# Design review: a minibinder for an Alteromonadales 8-oxo-dGTP diphosphatase

The starting design is a 78-residue minibinder that lays its third and fourth helices across strands and loops of the target, an 8-oxo-dGTP diphosphatase from Alteromonadales.

Target sequence: MTVKIIHVAVGVVINEMGQVLIAKRAHNQHQGGLWEFPGGKVEPGEPVFDALVREFAEEVDLRILNAVPLQQIKHDYGDKHVFLDVWLSRQPSASSNSLCVAYEGKARGKENQKIAWVNINDLDNYAFPEANGEIIERIKKLDI

Starting design: NEEEEEESGELSEERLREILIELIRLAIEAKVDVGEVIWIFERLVAEGYYKQIRFLLRLMRWEARKERRREEEEEEEQ

Structure prediction before any mutation:
């Protein structure tokens, strides 16, 4: 049995207000509304950070300038293994004198997604795939 | 100019050791898991993400300052 390993870049983007960006793809809107963190497959030979930048520009019109690793999650889906490579791009508050720009732009769904900025304490009000549960738990540990 | 060049530029082993030591100190001050910060740093070094190493340092400085403000506010409320 041949098992495929799929490397997926996932972005946890947090704005100056401490809110997390989530999106709902058009096909998920018909199934009772599963949300997700933007991202996508890392292409062969592509650095994972470049994949993150590309996917955010394509999906939500954001330019990720800086991010750091947050979490690595491996899930077994039978004939494939999905490696979720989660990165954090957190915009510090605007009152900081040493500006640390994490991203630029105004998020919008470029592929007919719904976009939401949600408070971390409200994430439990949104339905996510089970695979993202560990990501949500990690986000809750961030000091916002 | 120097900050722009350092943002993408390679970091010497000596500078990397200095950054790691500071990151550990900052993680303790910010009450962030030291092991997680070390894991992030080591991955960024191994993959050559020097811009992200500099970003991590700035982020941890911000986290430490934020924790200091919270402690000061708690003292004022007592």

On helix 3, binder Trp39, Ile40, Arg43 and Leu44 gather around target Pro69. Binder Tyr49, in the following loop, rests on target Phe49 and Trp87. Helix 4 sets Phe55 against target Val68 and its neighbors, then runs past target Arg90 and Asp143.

None of these binders has been made or assayed, so all structures and binding effects are predictions. Each variant is compared with its parent, the best design up to that point, and every substitution is in the binder.

## The Pro69 strand and the Arg90 edge

The substitution p.Trp39Glu gives a predicted loss. Tryptophan covers the target strand from Pro69 to Gln72, whereas glutamate finds no stable contact. A small, charged side chain probably cannot replace the broad ring on this surface.

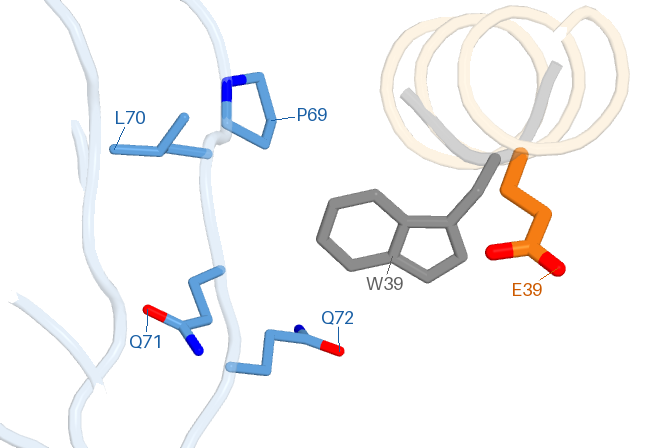
The p.Trp39Glu site beside target Pro69 to Gln72, with the old side chain in gray, the new one in orange and target residues in blue. Throughout, dashed lines are the polar contacts of just the one model drawn; the discussion ignores those that don't recur across predictions.

Combining p.Glu29Ala with p.Trp62Glu brings a predicted gain, and this variant becomes the parent. Position 29 stays off the interface. Position 62 trades packing on target Arg90 and Pro92 for a hydrogen bond to target Ser98. A polar group may suit this serine-rich loop, though the credit cannot be divided between the substitutions.

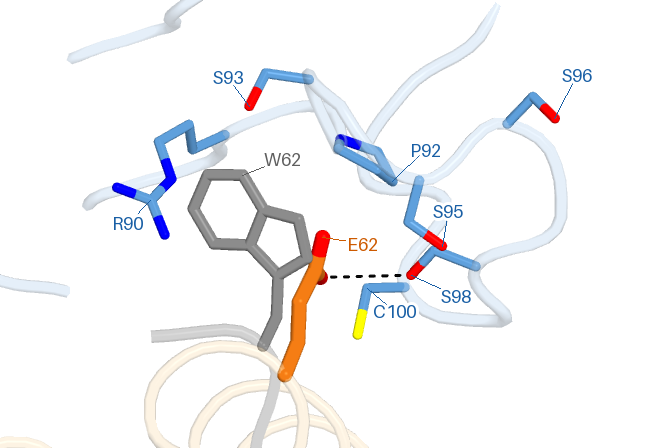
The p.Trp62Glu site with target Arg90, Pro92 and Ser98.

Next, p.Leu44Phe with p.Lys66Tyr produces a predicted loss. Binder Phe44 keeps leucine's contacts with target Pro69 and Trp87 and adds Val68, but binder Phe55 and Leu56 lose their hold on that valine. Position 66 has no steady contact in either model. The larger ring at 44 may crowd its neighbors.

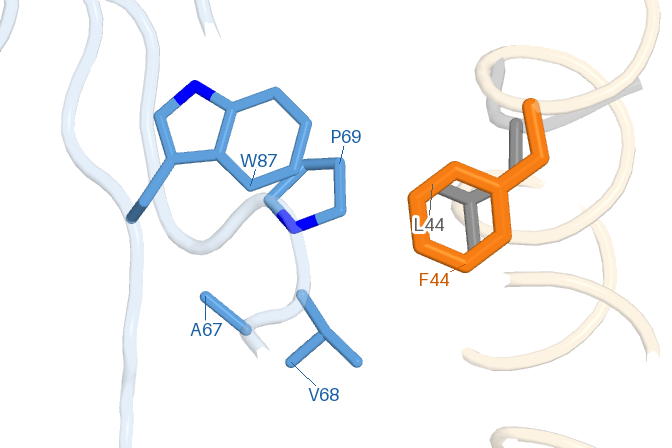
The p.Leu44Phe site with target Val68, Pro69 and Trp87.

For p.Lys51Arg with p.Glu63Asp, the prediction is a gain, and both are carried forward. Binder Arg51 keeps the hydrogen bond to the backbone of target Leu65 and adds one to Asn66. Binder Asp63 preserves the salt bridge to target Arg90, although it leaves Ile144 and lies near the like-charged Asp143. The backbone of binder Leu59 now also bonds to Arg90. These added hydrogen bonds may explain the pair's advantage.

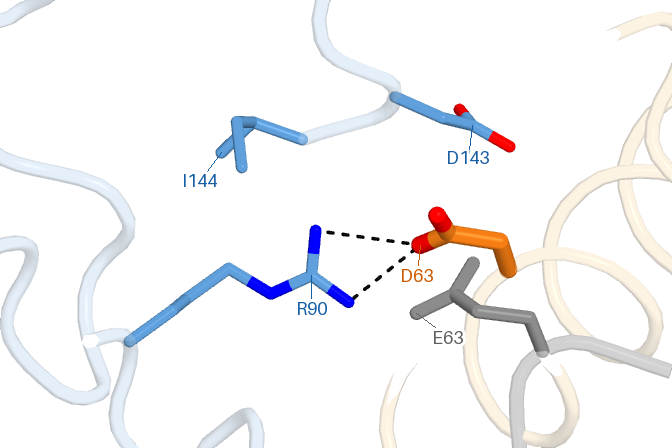
The p.Glu63Asp site with target Arg90, Asp143 and Ile144.

## Around Trp87 and Pro69

Pairing p.Leu44Phe with p.Glu62Asp leads to a large predicted loss. In the parent, Leu44 sits on target Pro69 and Trp87, while Glu62 touches target Pro92 and bonds to Ser93. The variant has no reliable placement, so its contacts cannot be read. Phe44 is a suspect because it recurs from an earlier loss.

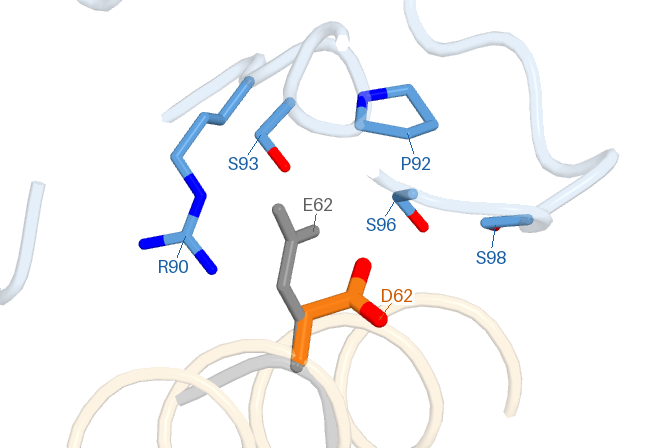
The p.Glu62Asp site near target Arg90, Pro92 and Ser93, with the variant overlaid on the earlier design's pose.

On its own, p.Leu44Val registers a predicted loss. Valine still touches target Pro69 but no longer reaches Trp87, and new contacts from binder Arg58 and Glu62 do not compensate. Leucine seems to have the right length to span both rings.

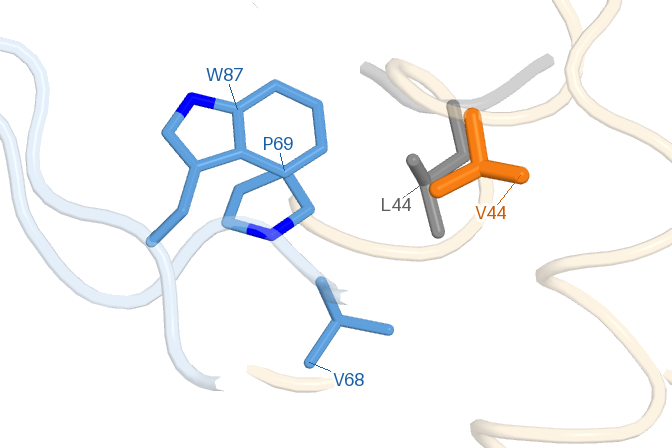
The p.Leu44Val site with target Val68, Pro69 and Trp87.

With p.Glu47Met, predicted binding is essentially unchanged, and the parent stays. Glutamate only grazes target Val48, while methionine settles against both Val48 and Trp87. Binder Arg43 loses its own packing on Trp87, however, so one contact may simply replace another.

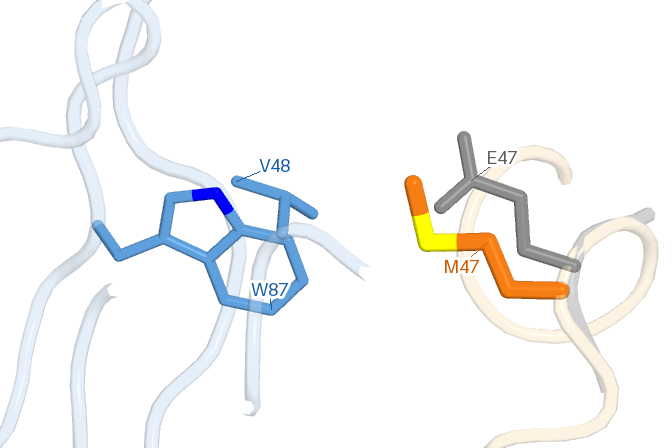
The p.Glu47Met site with target Val48 and Trp87.

A predicted gain follows p.Ile40Ala, which is carried forward. Isoleucine and alanine both touch target Pro69, so the contacts do not explain the result. Alanine favors helices, and its small size might let helix 3 sit more comfortably against the strand.

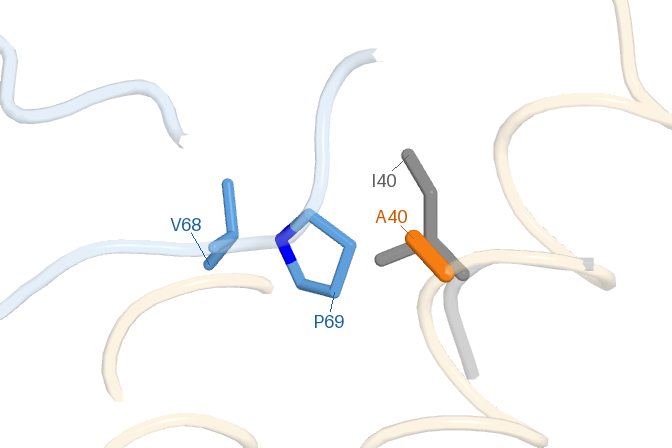
The p.Ile40Ala site with target Val68 and Pro69.

## The outer helices and the Asn66 loop

Together, p.Glu6Asn and p.Ile28Lys make no appreciable predicted difference and are not kept. These positions, on helices 1 and 2, make no lasting target contact before or after.

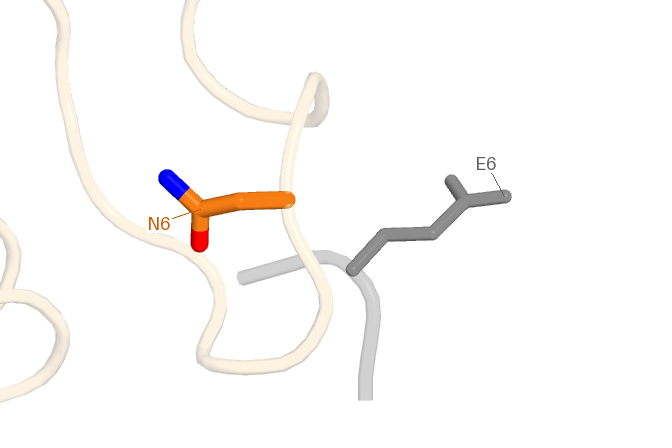
The p.Glu6Asn site, with the old binder overlaid on the new pose and no target residue near enough to draw.

The substitution p.Gln52Thr incurs a large predicted loss. Glutamine lies against target Phe49 and Asn66 and hydrogen-bonds to the latter. Threonine gives all this up and touches target Val68 instead. It is probably too short to bridge the same gap, and its branched side chain is also less suited to a helix.

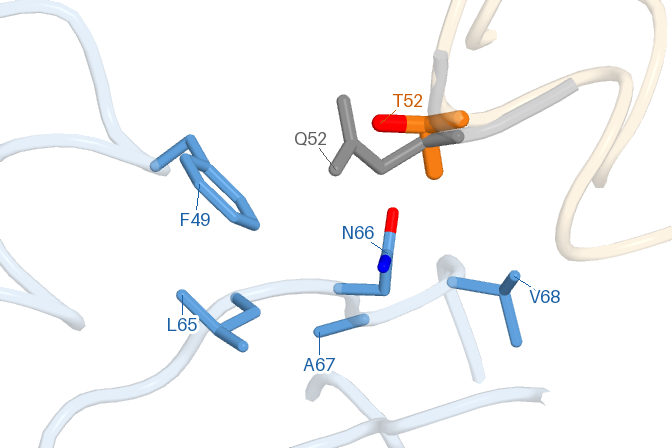
The p.Gln52Thr site with target Phe49, Asn66 and Val68.

Predicted binding holds level with p.Glu73Ala, so the parent is retained. Far along helix 4, neither side chain engages the target.

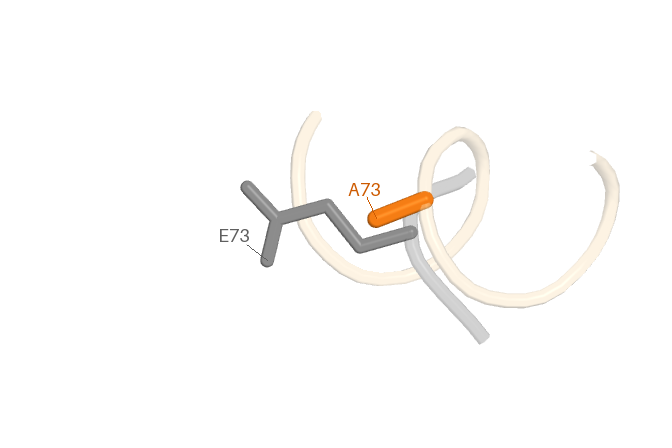
The p.Glu73Ala site, with no target residue close enough to show.

The variant carrying p.Gln52Ser and p.Asp63Gln shows a predicted loss. Binder Ser52 bonds to the backbone of target Ala67 in place of the contacts with Phe49 and Asn66. Binder Gln63 exchanges the salt bridge to target Arg90 for a backbone bond to Leu142, and binder Leu59 loses its bond to Arg90. Either substitution could be responsible.

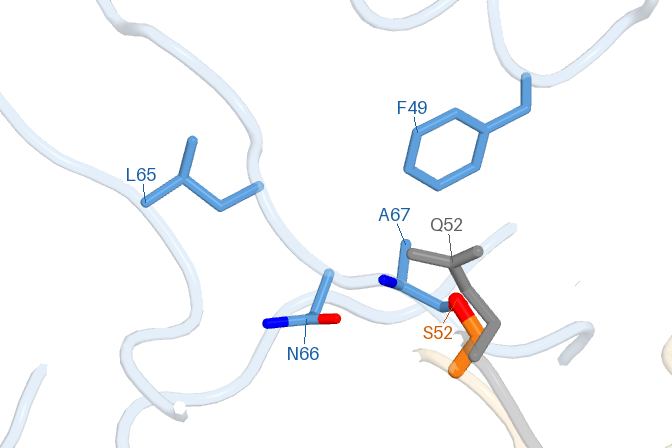
The p.Gln52Ser site with target Phe49, Asn66 and Ala67.

## The nonpolar patches and their charged rim

Introducing p.Phe55Lys with p.Asp63Tyr causes a large predicted loss, and no dependable pose emerges. The parent's Phe55 nestles among target Asn66, Ala67, Val68, Cys100 and Ala102, a mostly nonpolar patch that should suit lysine poorly. Tyrosine at 63 also lacks the charge that pairs with target Arg90. Their separate effects are unknown.

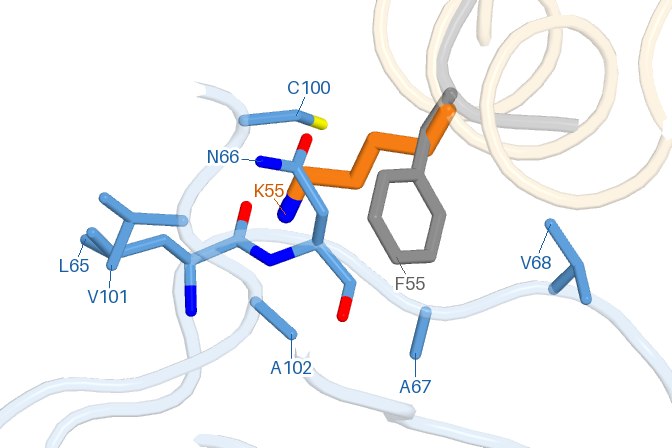
The p.Phe55Lys site among target Asn66, Val68, Cys100 and Ala102, with the variant superposed on the earlier design's pose.

For p.Leu44Tyr with p.Lys66Ser, the predicted loss is large, and the binder's position is again uncertain. The parent's Leu44 contacts target Pro69 and Trp87, and its Lys66 bonds to the backbone of target Asp143 while lying near the like-charged Arg90. Every variant with an aromatic residue at 44 has fared worse, which suggests limited room, although each carries a second substitution.

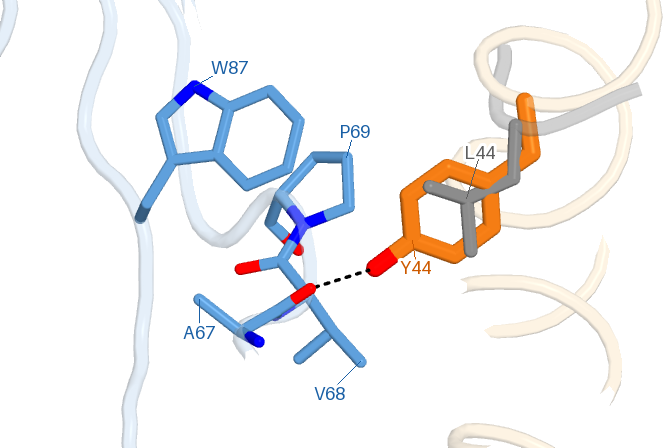
The p.Leu44Tyr site with target Val68, Pro69 and Trp87.

Applying p.Arg51His and p.Asp63Leu results in a predicted loss. Binder His51 only brushes target Asn66, where arginine forms a hydrogen bond. Binder Leu63 rests on target Ile144, but the salt bridge to Arg90 disappears, as does binder Leu59's backbone bond to it. The new packing appears not to repay the missing polar contacts.

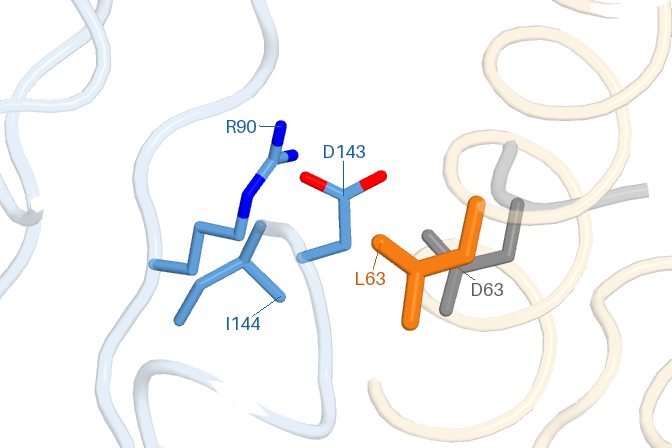
The p.Asp63Leu site with target Arg90, Asp143 and Ile144.

The pair p.Glu36Asp and p.Glu62Asp is about neutral in the prediction and is not adopted. Binder Asp36 keeps the salt bridge to target Arg138 but drops the one to Lys141. Binder Asp62 bonds to target Ser93 just as glutamate does. Its tolerance here points further toward Phe44 in the earlier pairing, though the parent differs.

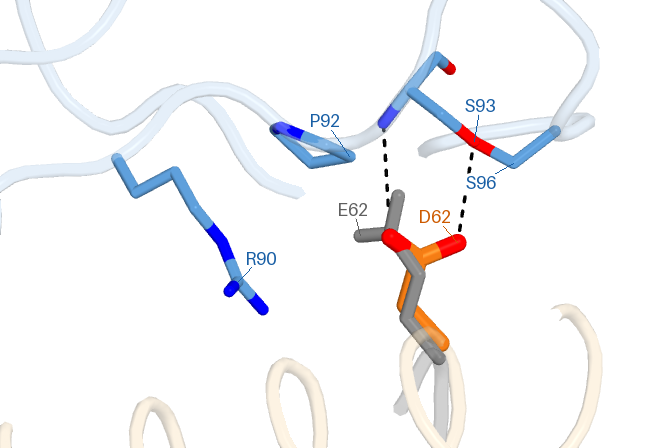
The p.Glu62Asp site with target Arg90, Pro92 and Ser93.

With p.Phe41Tyr there is neither a predicted gain nor a loss, and the parent stands. Although on helix 3, position 41 makes no steady target contact with or without the hydroxyl.

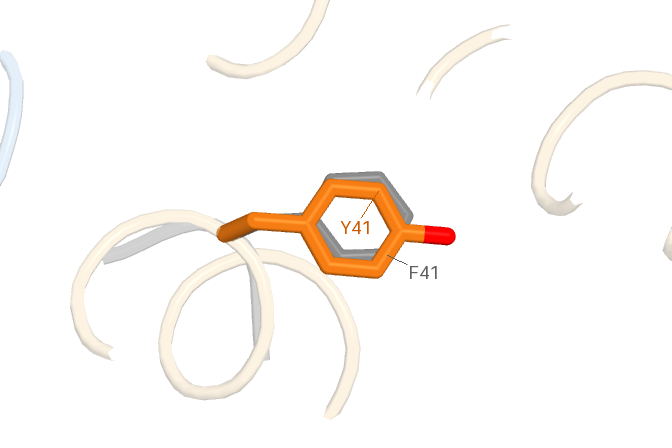
The p.Phe41Tyr site, with no target residue within drawing range.

## The whole interface

The best design carries p.Glu29Ala, p.Ile40Ala, p.Lys51Arg, p.Trp62Glu and p.Glu63Asp. It shows a large predicted gain over the start, and its interface is modelled with confidence.

Final design: NEEEEEESGELSEERLREILIELIRLAIAAKVDVGEVIWAFERLVAEGYYRQIRFLLRLMREDARKERRREEEEEEEQ

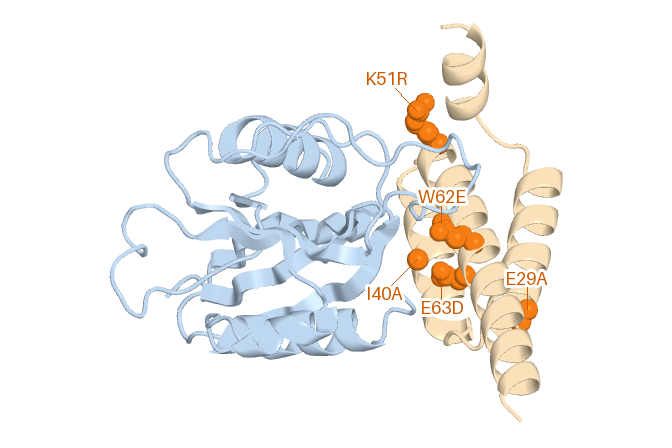
The final complex, with the target in pale blue, the binder in pale orange and side chains that differ from the start as orange spheres.

The predictions favor a closely fitted nonpolar center. On the binder, that means broad Trp39 over the target's Pro69 strand, small Ala40 beside it and Leu44 spanning target Pro69 and Trp87. Binder Gln52 supplies the length and amide to reach target Phe49 and Asn66. Binder Phe55 fills the patch at target Val68, though it is replaced only within a pair. Binder Arg43, which pairs with target Asp85, and Tyr49, on target Phe49 and Trp87, persist but are never varied.

At the rim, on evidence from paired substitutions, the predictions favor binder Arg51 toward target Asn66 and acids at binder positions 36, 62 and 63, facing target Arg138, Ser93 and Arg90 respectively. They argue against glutamate at binder position 39, valine or aromatic rings at 44, short side chains at 52 and, less directly, lysine at 55 or loss of the charge at 63. The substitutions tried at binder positions 6, 28, 41, 47 and 73 offer no predicted benefit.